User: The target is a gammaproteobacterial DSP-PTPase phosphatase fused to NAD+ kinase domain-containing protein, possibly just one domain of it.

Target sequence: MSYLKSIKEKAIKIGLLIVLSLSLQVCSNESTNPAGYDMRNTAIPVTNLTTGGQPSKNDLAKMAKNGVKVIVNLRTKGEFRKFDEKKVVESLGMKYVSIPIGDEKDFNLNNVKLLDEALAGLKSPAVVHCASSNRVGGLLALRENLIKNSSVQDSITFGRKSGMGSSEKTVKKLFK

Starting nanobody, numbered sequentially: EVQLVESGGGLVQAGGSLRLSCVASGITISDRSMAWYRQPPGNERDWVATIIDDDTIYADSVKGRFTVSRDNAKNTLYLQMNSLEPEDTATYYCWDVDNKIWGQGTLVTVSS

Computed backbone of the complex, before any changes:
């Protein structure tokens, strides 16, 4: 009973913050931070999926409190050294999944399948991140096309909403 | 065999302080990933604080009031709890993140 009330109150506060952030920044055309995280290029391209750059320790704690169950990290080993992200994520009770995307060859069906498995149908909130969100958007675009059978144009649109930038050129060659 | 034993729980009035201890055996806690969780009556375990190497992080509900630390000579993890509120009433557990081992818990009751 009290647990369900707490979840509803958290969802209402998060939704209000997102709405207020969007309406306050309509005139500035600024990239919004709809979930209140410090990580760069934060986006919510679809329900239960948050994408972005490198989360801080404080971001990870907020993600856990907000009901995030899995953190998917696309950065390679040694790319980030400020703290041990795996240990922090696991100490917070979330699942940590590493899918290193270091260069163009890592945009492939095997890694898309690993991402798809980690997201578990988005039945619970998930975060996918890299350094800036570019690789995240690229891999998600590829998932839209190769797993979800979305059209090329819809897959590009979803990738861009998720932070795809320079990786678009690479993943467009891999669409079916 | 790794064991974690919490102690220091009890009844305290709102605004009061307690220090919880978690004594480890079978491991050396220095540089270990350790956390405190709590389970309020009738609820699931909630994360409270984490210590990894020298880095600490806290749940927003306890930030500024609770401090996690360790004494490597005593192989003991501490949770200093100040400005206690009735909402802090729970069984408190230490958690060895690396070995995935829970302590047995210590009950803290905060009365008005």
């Amino acid at each position: 009973m009290s647990y369900l009330k707490s979840i509803k109150e958290k969802a209402i506060k998060i939704g209000l913050l997102i709405v207020l952030s969007l309406s306050l920044q309509v005139c500035s055309n600024e990239s919004t931070n709809p979930a209140g995280y410090d990580m760069r290029n934060t986006a919510i391209p679809v329900t239960n999926l948050t994408t972005g750059g490198q989360p801080s320790k404080n971001d990870l704690a907020k993600m856990a409190k907000n009901g995030v169950k899995v953190i998917v990290n696309l950065r390679t080993k040694g790319e980030f050294r400020k703290f041990d992200e795996k240990k922090v994520v696991e100490s917070l009770g979330m699942k940590y999944v590493s899918i290193p995307i270091g260069d163009e060859k890592d945009f492939n069906l095997n890694n898309v399948k690993l991402l798809d498995e980690a997201l578990a149908g988005l039945k619970s909130p998930a975060v996918v991140h890299c350094a800036s969100s570019n690789r995240v958007g690229g891999l998600l675009a590829l998932r839209e096309n190769l797993i979800k059978n979305s059209s090329v144009q819809d897959s590009i649109t979803f990738g861009r909403k998720s932070g795809m930038g320079s990786s678009e050129k690479t993943v467009k060659k891999l669409f079916k | 065999e790794v064991q974690l034993v919490e102690s220091g729980g009890g009844l305290v009035q709102a605004g009061g302080s307690l220090r919880l201890s978690c004594v480890a055996s079978g491991i050396t806690i220095s540089d270990r990933s350790m956390a405190w969780y709590r389970q309020p009556p009738g609820n699931e375990r909630d994360w409270v604080a984490t210590i990894i190497d020298d880095d600490t992080i806290y749940a927003d509900s306890v930030k500024g009031r609770f401090t996690v630390s360790r004494d490597n000579a005593k192989n003991t993890l501490y949770l200093q709890m100040n400005s206690l509120e009735p909402e802090d009433t729970a069984t408190y557990y230490c958690w060895d993140v690396d070995n995935k081992i829970w302590g047995q818990g210590t009950l803290v009751t905060v009365s008005s």

All structures and binding outcomes here are predictions, with no affinity measurements behind them.

Is predicted binding impaired by the nanobody mutations S33->V and D55->L?

Expert: Yes, severely. In CDR1, S33 only grazes the target's K87, while D55 in CDR2 forms a salt bridge with the target's K57. Leucine cannot pair with that charge, but either mutation could be responsible.

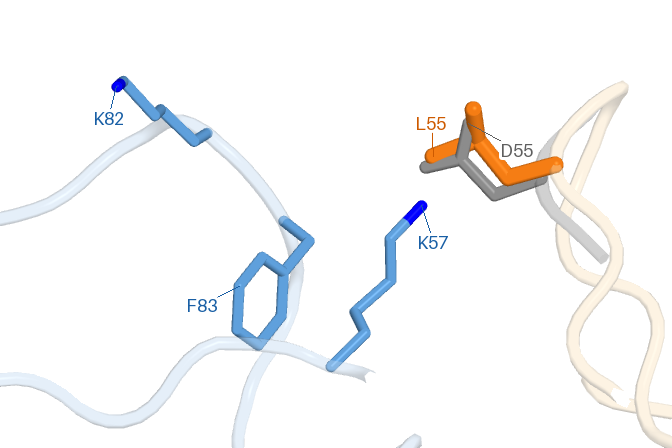
D55->L is shown near target K57, K82 and F83, with the old side chain gray, the new one orange and target residues blue. These views use one predicted model apiece and draw its polar contacts as dashes; the description keeps to bonds found in a majority of the models.

User: With D55->E, would the binder be expected to hold the target more firmly?

Expert: No, far less firmly, with no reliable pose. Glutamate keeps the charge that pairs with target K57 but adds a methylene, so charge alone seems insufficient here.

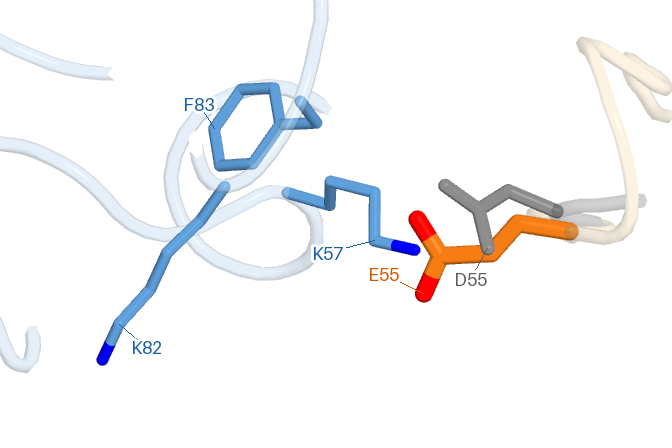
D55->E is shown with target K57, K82 and F83.

User: Is V97->T predicted to strengthen or weaken binding?

Expert: To weaken it greatly. This CDR3 valine rests against target E90 and S91. Threonine has a similar shape with a hydroxyl replacing one methyl, yet in this background it yields no dependable pose to explain the loss.

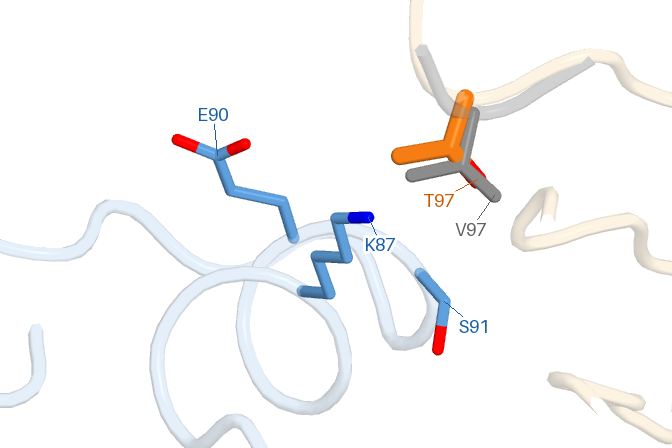
V97->T is shown with target K87, E90 and S91.

User: Up, down or flat: how do I52->D and D98->E affect predicted binding?

Expert: Sharply down. I52 in CDR2 lies against target K87 and V88, while D98 in CDR3 just brushes K87. A carboxylate probably suits the nonpolar V88 poorly, though the two mutations cannot be separated.

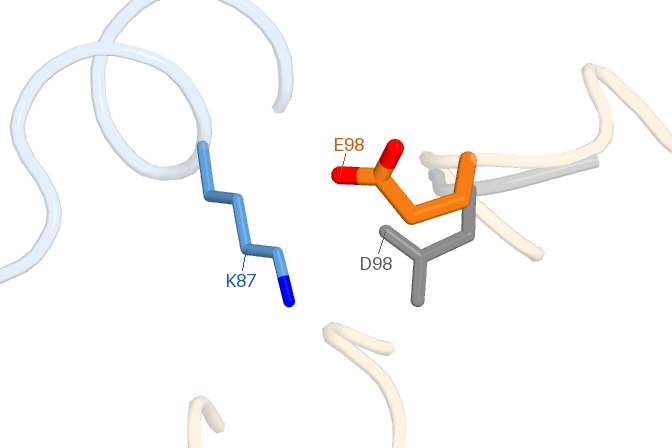
D98->E is shown with target K87.

User: Does S33->I impair predicted binding?

Expert: Yes, badly. Serine makes only glancing contact with target K87, and isoleucine leaves the placement uncertain. Together with the earlier valine variant, this suggests that branched, nonpolar groups fit poorly here.

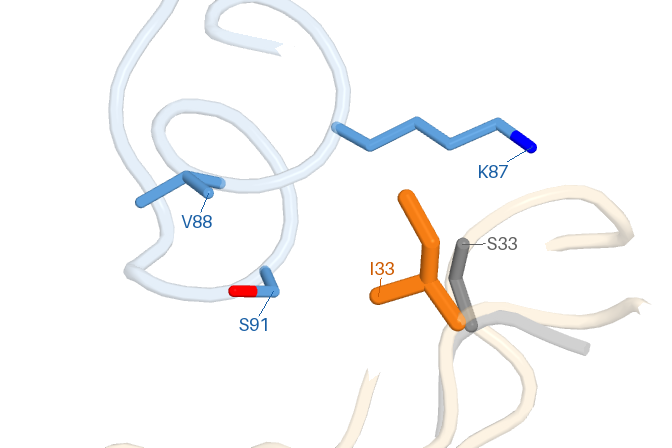
S33->I is shown with target K87, V88 and S91.

User: Would T28->S with D98->K give a firmer predicted hold?

Expert: No, a much looser one. T28 in CDR1 has no lasting target contact. Lysine at 98 would put a positive charge near target K87, so repulsion is plausible but unproven.

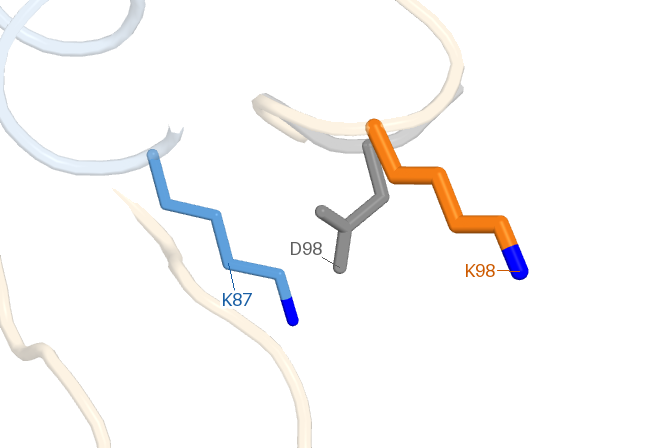
D98->K is shown with target K87.

User: Should D55->H strengthen or weaken modelled binding?

Expert: Weaken it, by a wide margin. Histidine replaces the carboxylate facing target K57 with a bulkier, mostly neutral ring. Like leucine and glutamate, it may be too large for this spot.

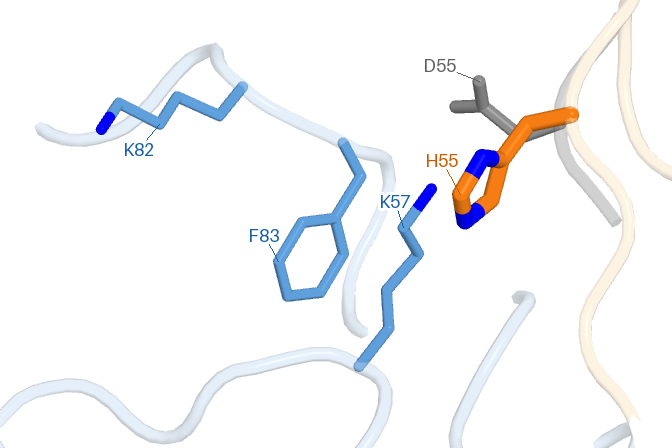
D55->H is shown with target K57, K82 and F83.

User: Do T50->V and I52->L move predicted binding up, down or neither?

Expert: Up, and this becomes the working design. In CDR2, V50 gives up threonine's hydrogen bond to target S91 but packs against both S91 and L92. L52 keeps the V88 contact and loses K87.

In the nanobody's framework, D46 gains packing and a salt bridge with target K65, and the W47 backbone hydrogen-bonds to that lysine too. A better nonpolar fit may reseat the binder, though neither mutation can take sole credit.

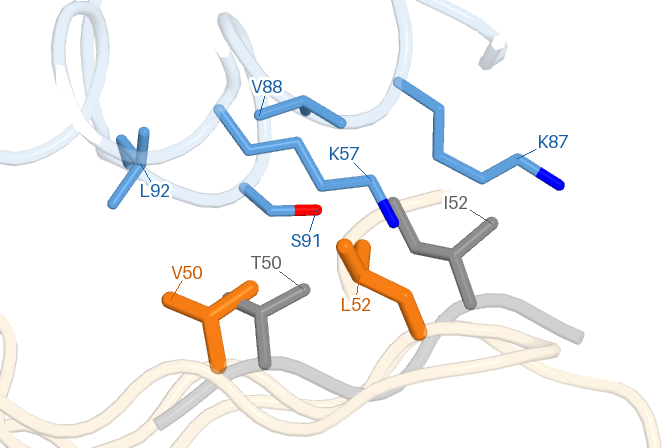
T50->V and I52->L are shown with target K57, K87, V88, S91 and L92.

User: Is predicted binding impaired by adding D55->Y and K100->L?

Expert: Yes, heavily. Tyrosine puts a large ring in place of the salt bridge to target K57. K100 in CDR3 now contacts target E90 only faintly, but leucine removes any charge attraction there. Either could contribute.

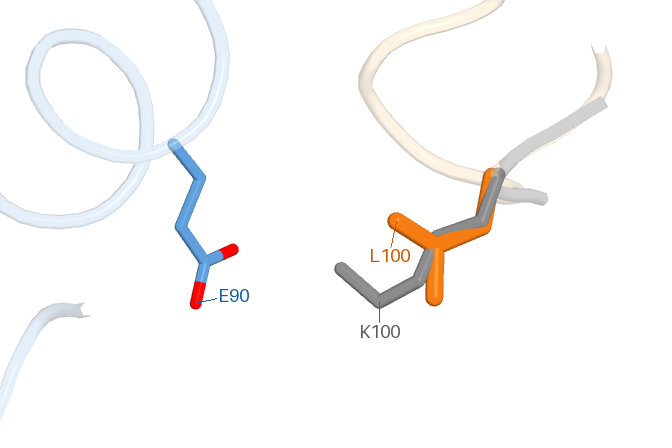
K100->L is shown with target E90.

User: Would V50->I with L52->W be expected to grip more firmly?

Expert: No, far less firmly. V50 sits against target S91 and L92, and L52 against V88. Both replacements are hydrophobic but larger, so they may overfill this patch.

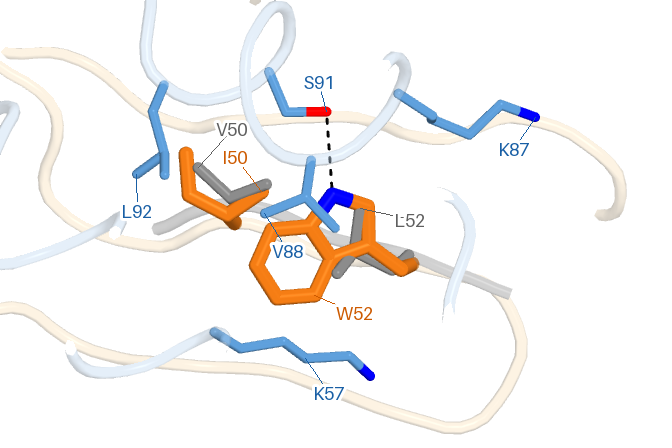
V50->I and L52->W are shown with target K57, K87, V88, S91 and L92.

User: Are A59->G and D98->L predicted to strengthen or weaken binding?

Expert: To weaken it considerably. A59 in CDR2 grazes target K65, and D98 grazes K87. Glycine adds backbone flexibility and leucine removes a negative charge, but such light contacts do not explain the size of the drop.

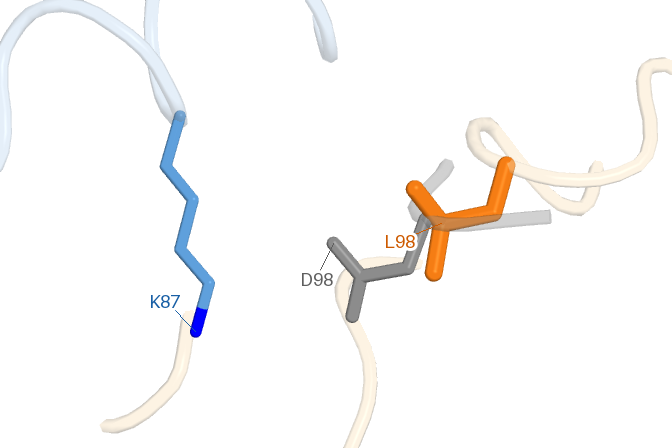
D98->L is shown with target K87.

User: Up, down or flat for predicted binding with V50->T and D98->K?

Expert: Far down. Threonine returns a hydroxyl to the spot beside target S91 and L92, and lysine again risks repelling K87. The starting design accommodates T50, which makes lysine the likelier cause.

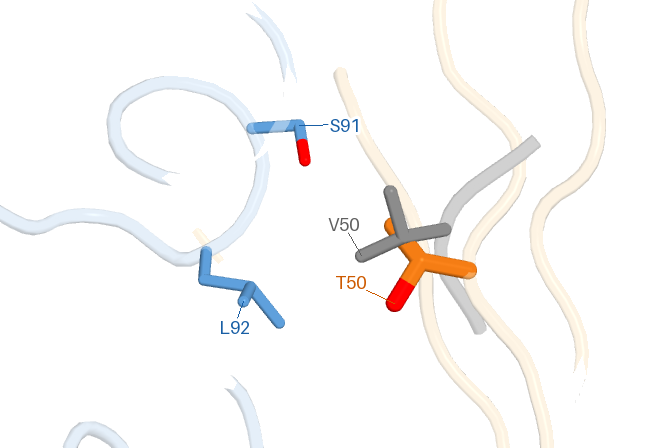
V50->T is shown with target S91 and L92.

User: Do V50->I and D55->Q impair modelled binding?

Expert: Yes, greatly. Isoleucine adds bulk where valine meets target S91 and L92, while glutamine is longer than aspartate and cannot form its salt bridge with K57. Their separate effects are unknown.

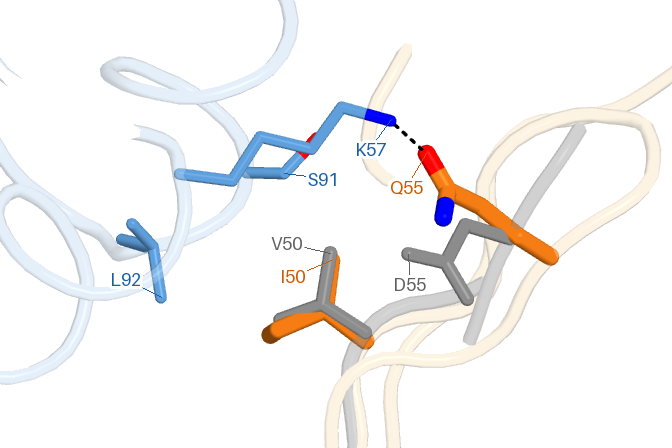
V50->I and D55->Q are shown with target K57, S91 and L92.

User: With V50->T and V97->I, would the predicted hold be firmer?

Expert: No, much weaker. Both valines contact target S91, with V50 also reaching L92 and V97 reaching E90. Added polarity at 50 or added bulk at 97 could disturb that shared surface.

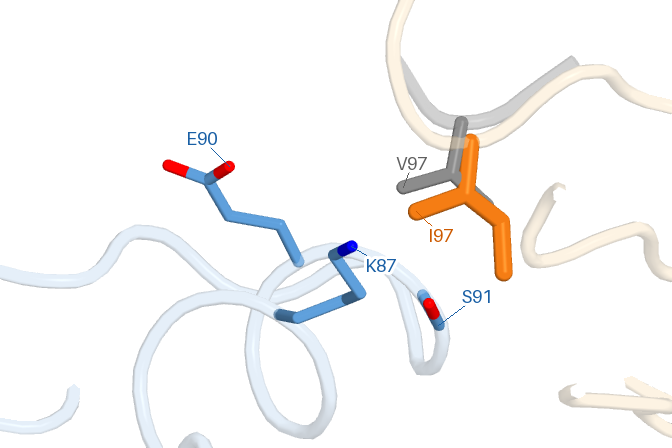
V97->I is shown with target K87, E90 and S91.

User: Are D53->S and D55->G predicted to strengthen or weaken binding?

Expert: To strengthen it, and both join the working design. Position 53 in CDR2 has no persistent target contact before or after, and G55 gives up the salt bridge to target K57, so these contacts do not explain the gain.

That bridge is evidently dispensable in this background. Every earlier replacement at 55 is larger than aspartate, so glycine may offer room or a more comfortable turn, although S53 could also matter.

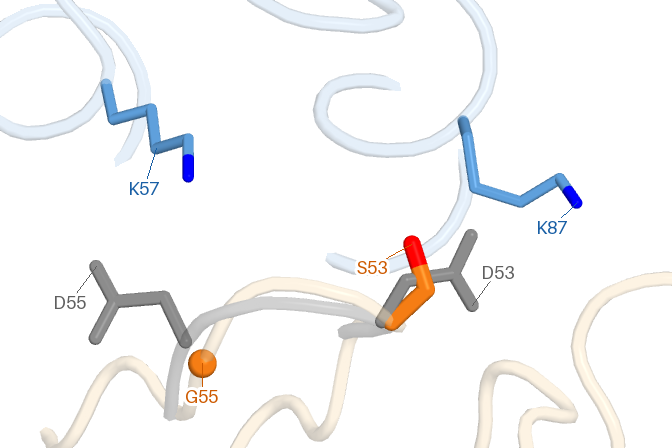
D53->S and D55->G are shown with target K57 and K87.

User: Up, down or flat: what does V97->T do to predicted binding in this working design?

Expert: Up, so it is kept. Threonine preserves valine's packing against target E90 and S91 and adds a hydrogen bond to S91. The same mutation fares far worse in the starting design, so the intervening CDR2 changes may position the hydroxyl where it can find a partner.

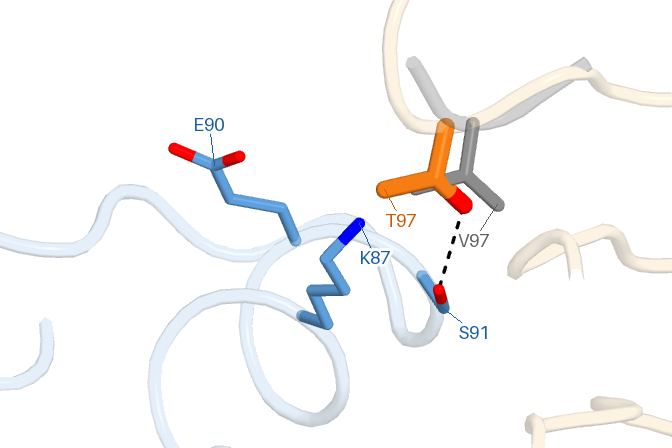
V97->T is shown with target K87, E90 and S91.

User: Which design is best overall, and what does this target want from a binder?

Expert: The best carries T50->V, I52->L, D53->S, D55->G and V97->T. Its predicted binding is far better than the starting design's, and its interface is modelled with confidence.

Final sequence: EVQLVESGGGLVQAGGSLRLSCVASGITISDRSMAWYRQPPGNERDWVAVILSDGTIYADSVKGRFTVSRDNAKNTLYLQMNSLEPEDTATYYCWDTDNKIWGQGTLVTVSS

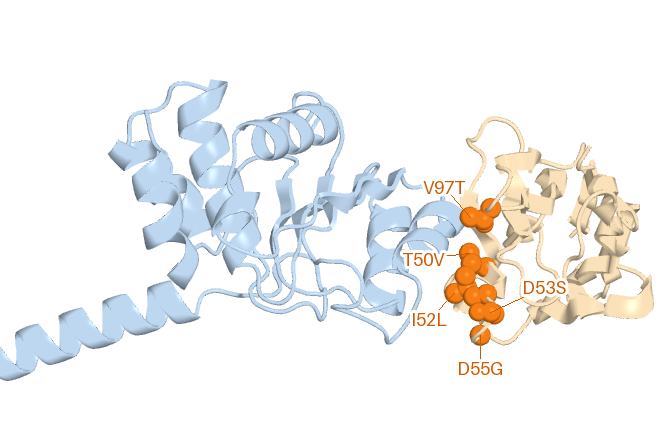
The final complex is shown with the target pale blue, the binder pale orange and the side chains that differ from the start as orange spheres.

The predictions favor a nonpolar center on the target's helical surface: binder W47 against A61, K65 and L92, V50 against S91 and L92, and L52 against V88. Binder Y37 hydrogen-bonds to the backbone of target S91 and G93, and the compact, polar T97 bonds to S91 once CDR2 carries its mutations.

Around that center, they favor complementary charges. Binder D46 pairs with target K65, D98 with K87, and K100 with E90. Target K57 now pairs with binder D54, next door to its former partner, and also packs against I57.

They also favor small residues at binder positions 33 and 55, with serine resting against target K87 and glycine, alongside S53, in CDR2. Branched nonpolar groups at 33 and anything larger than aspartate at 55 look best avoided. Extra bulk at 50, 52 or 97, a charge at 52, and replacing D98 are also disfavored, though that evidence comes only from paired mutations.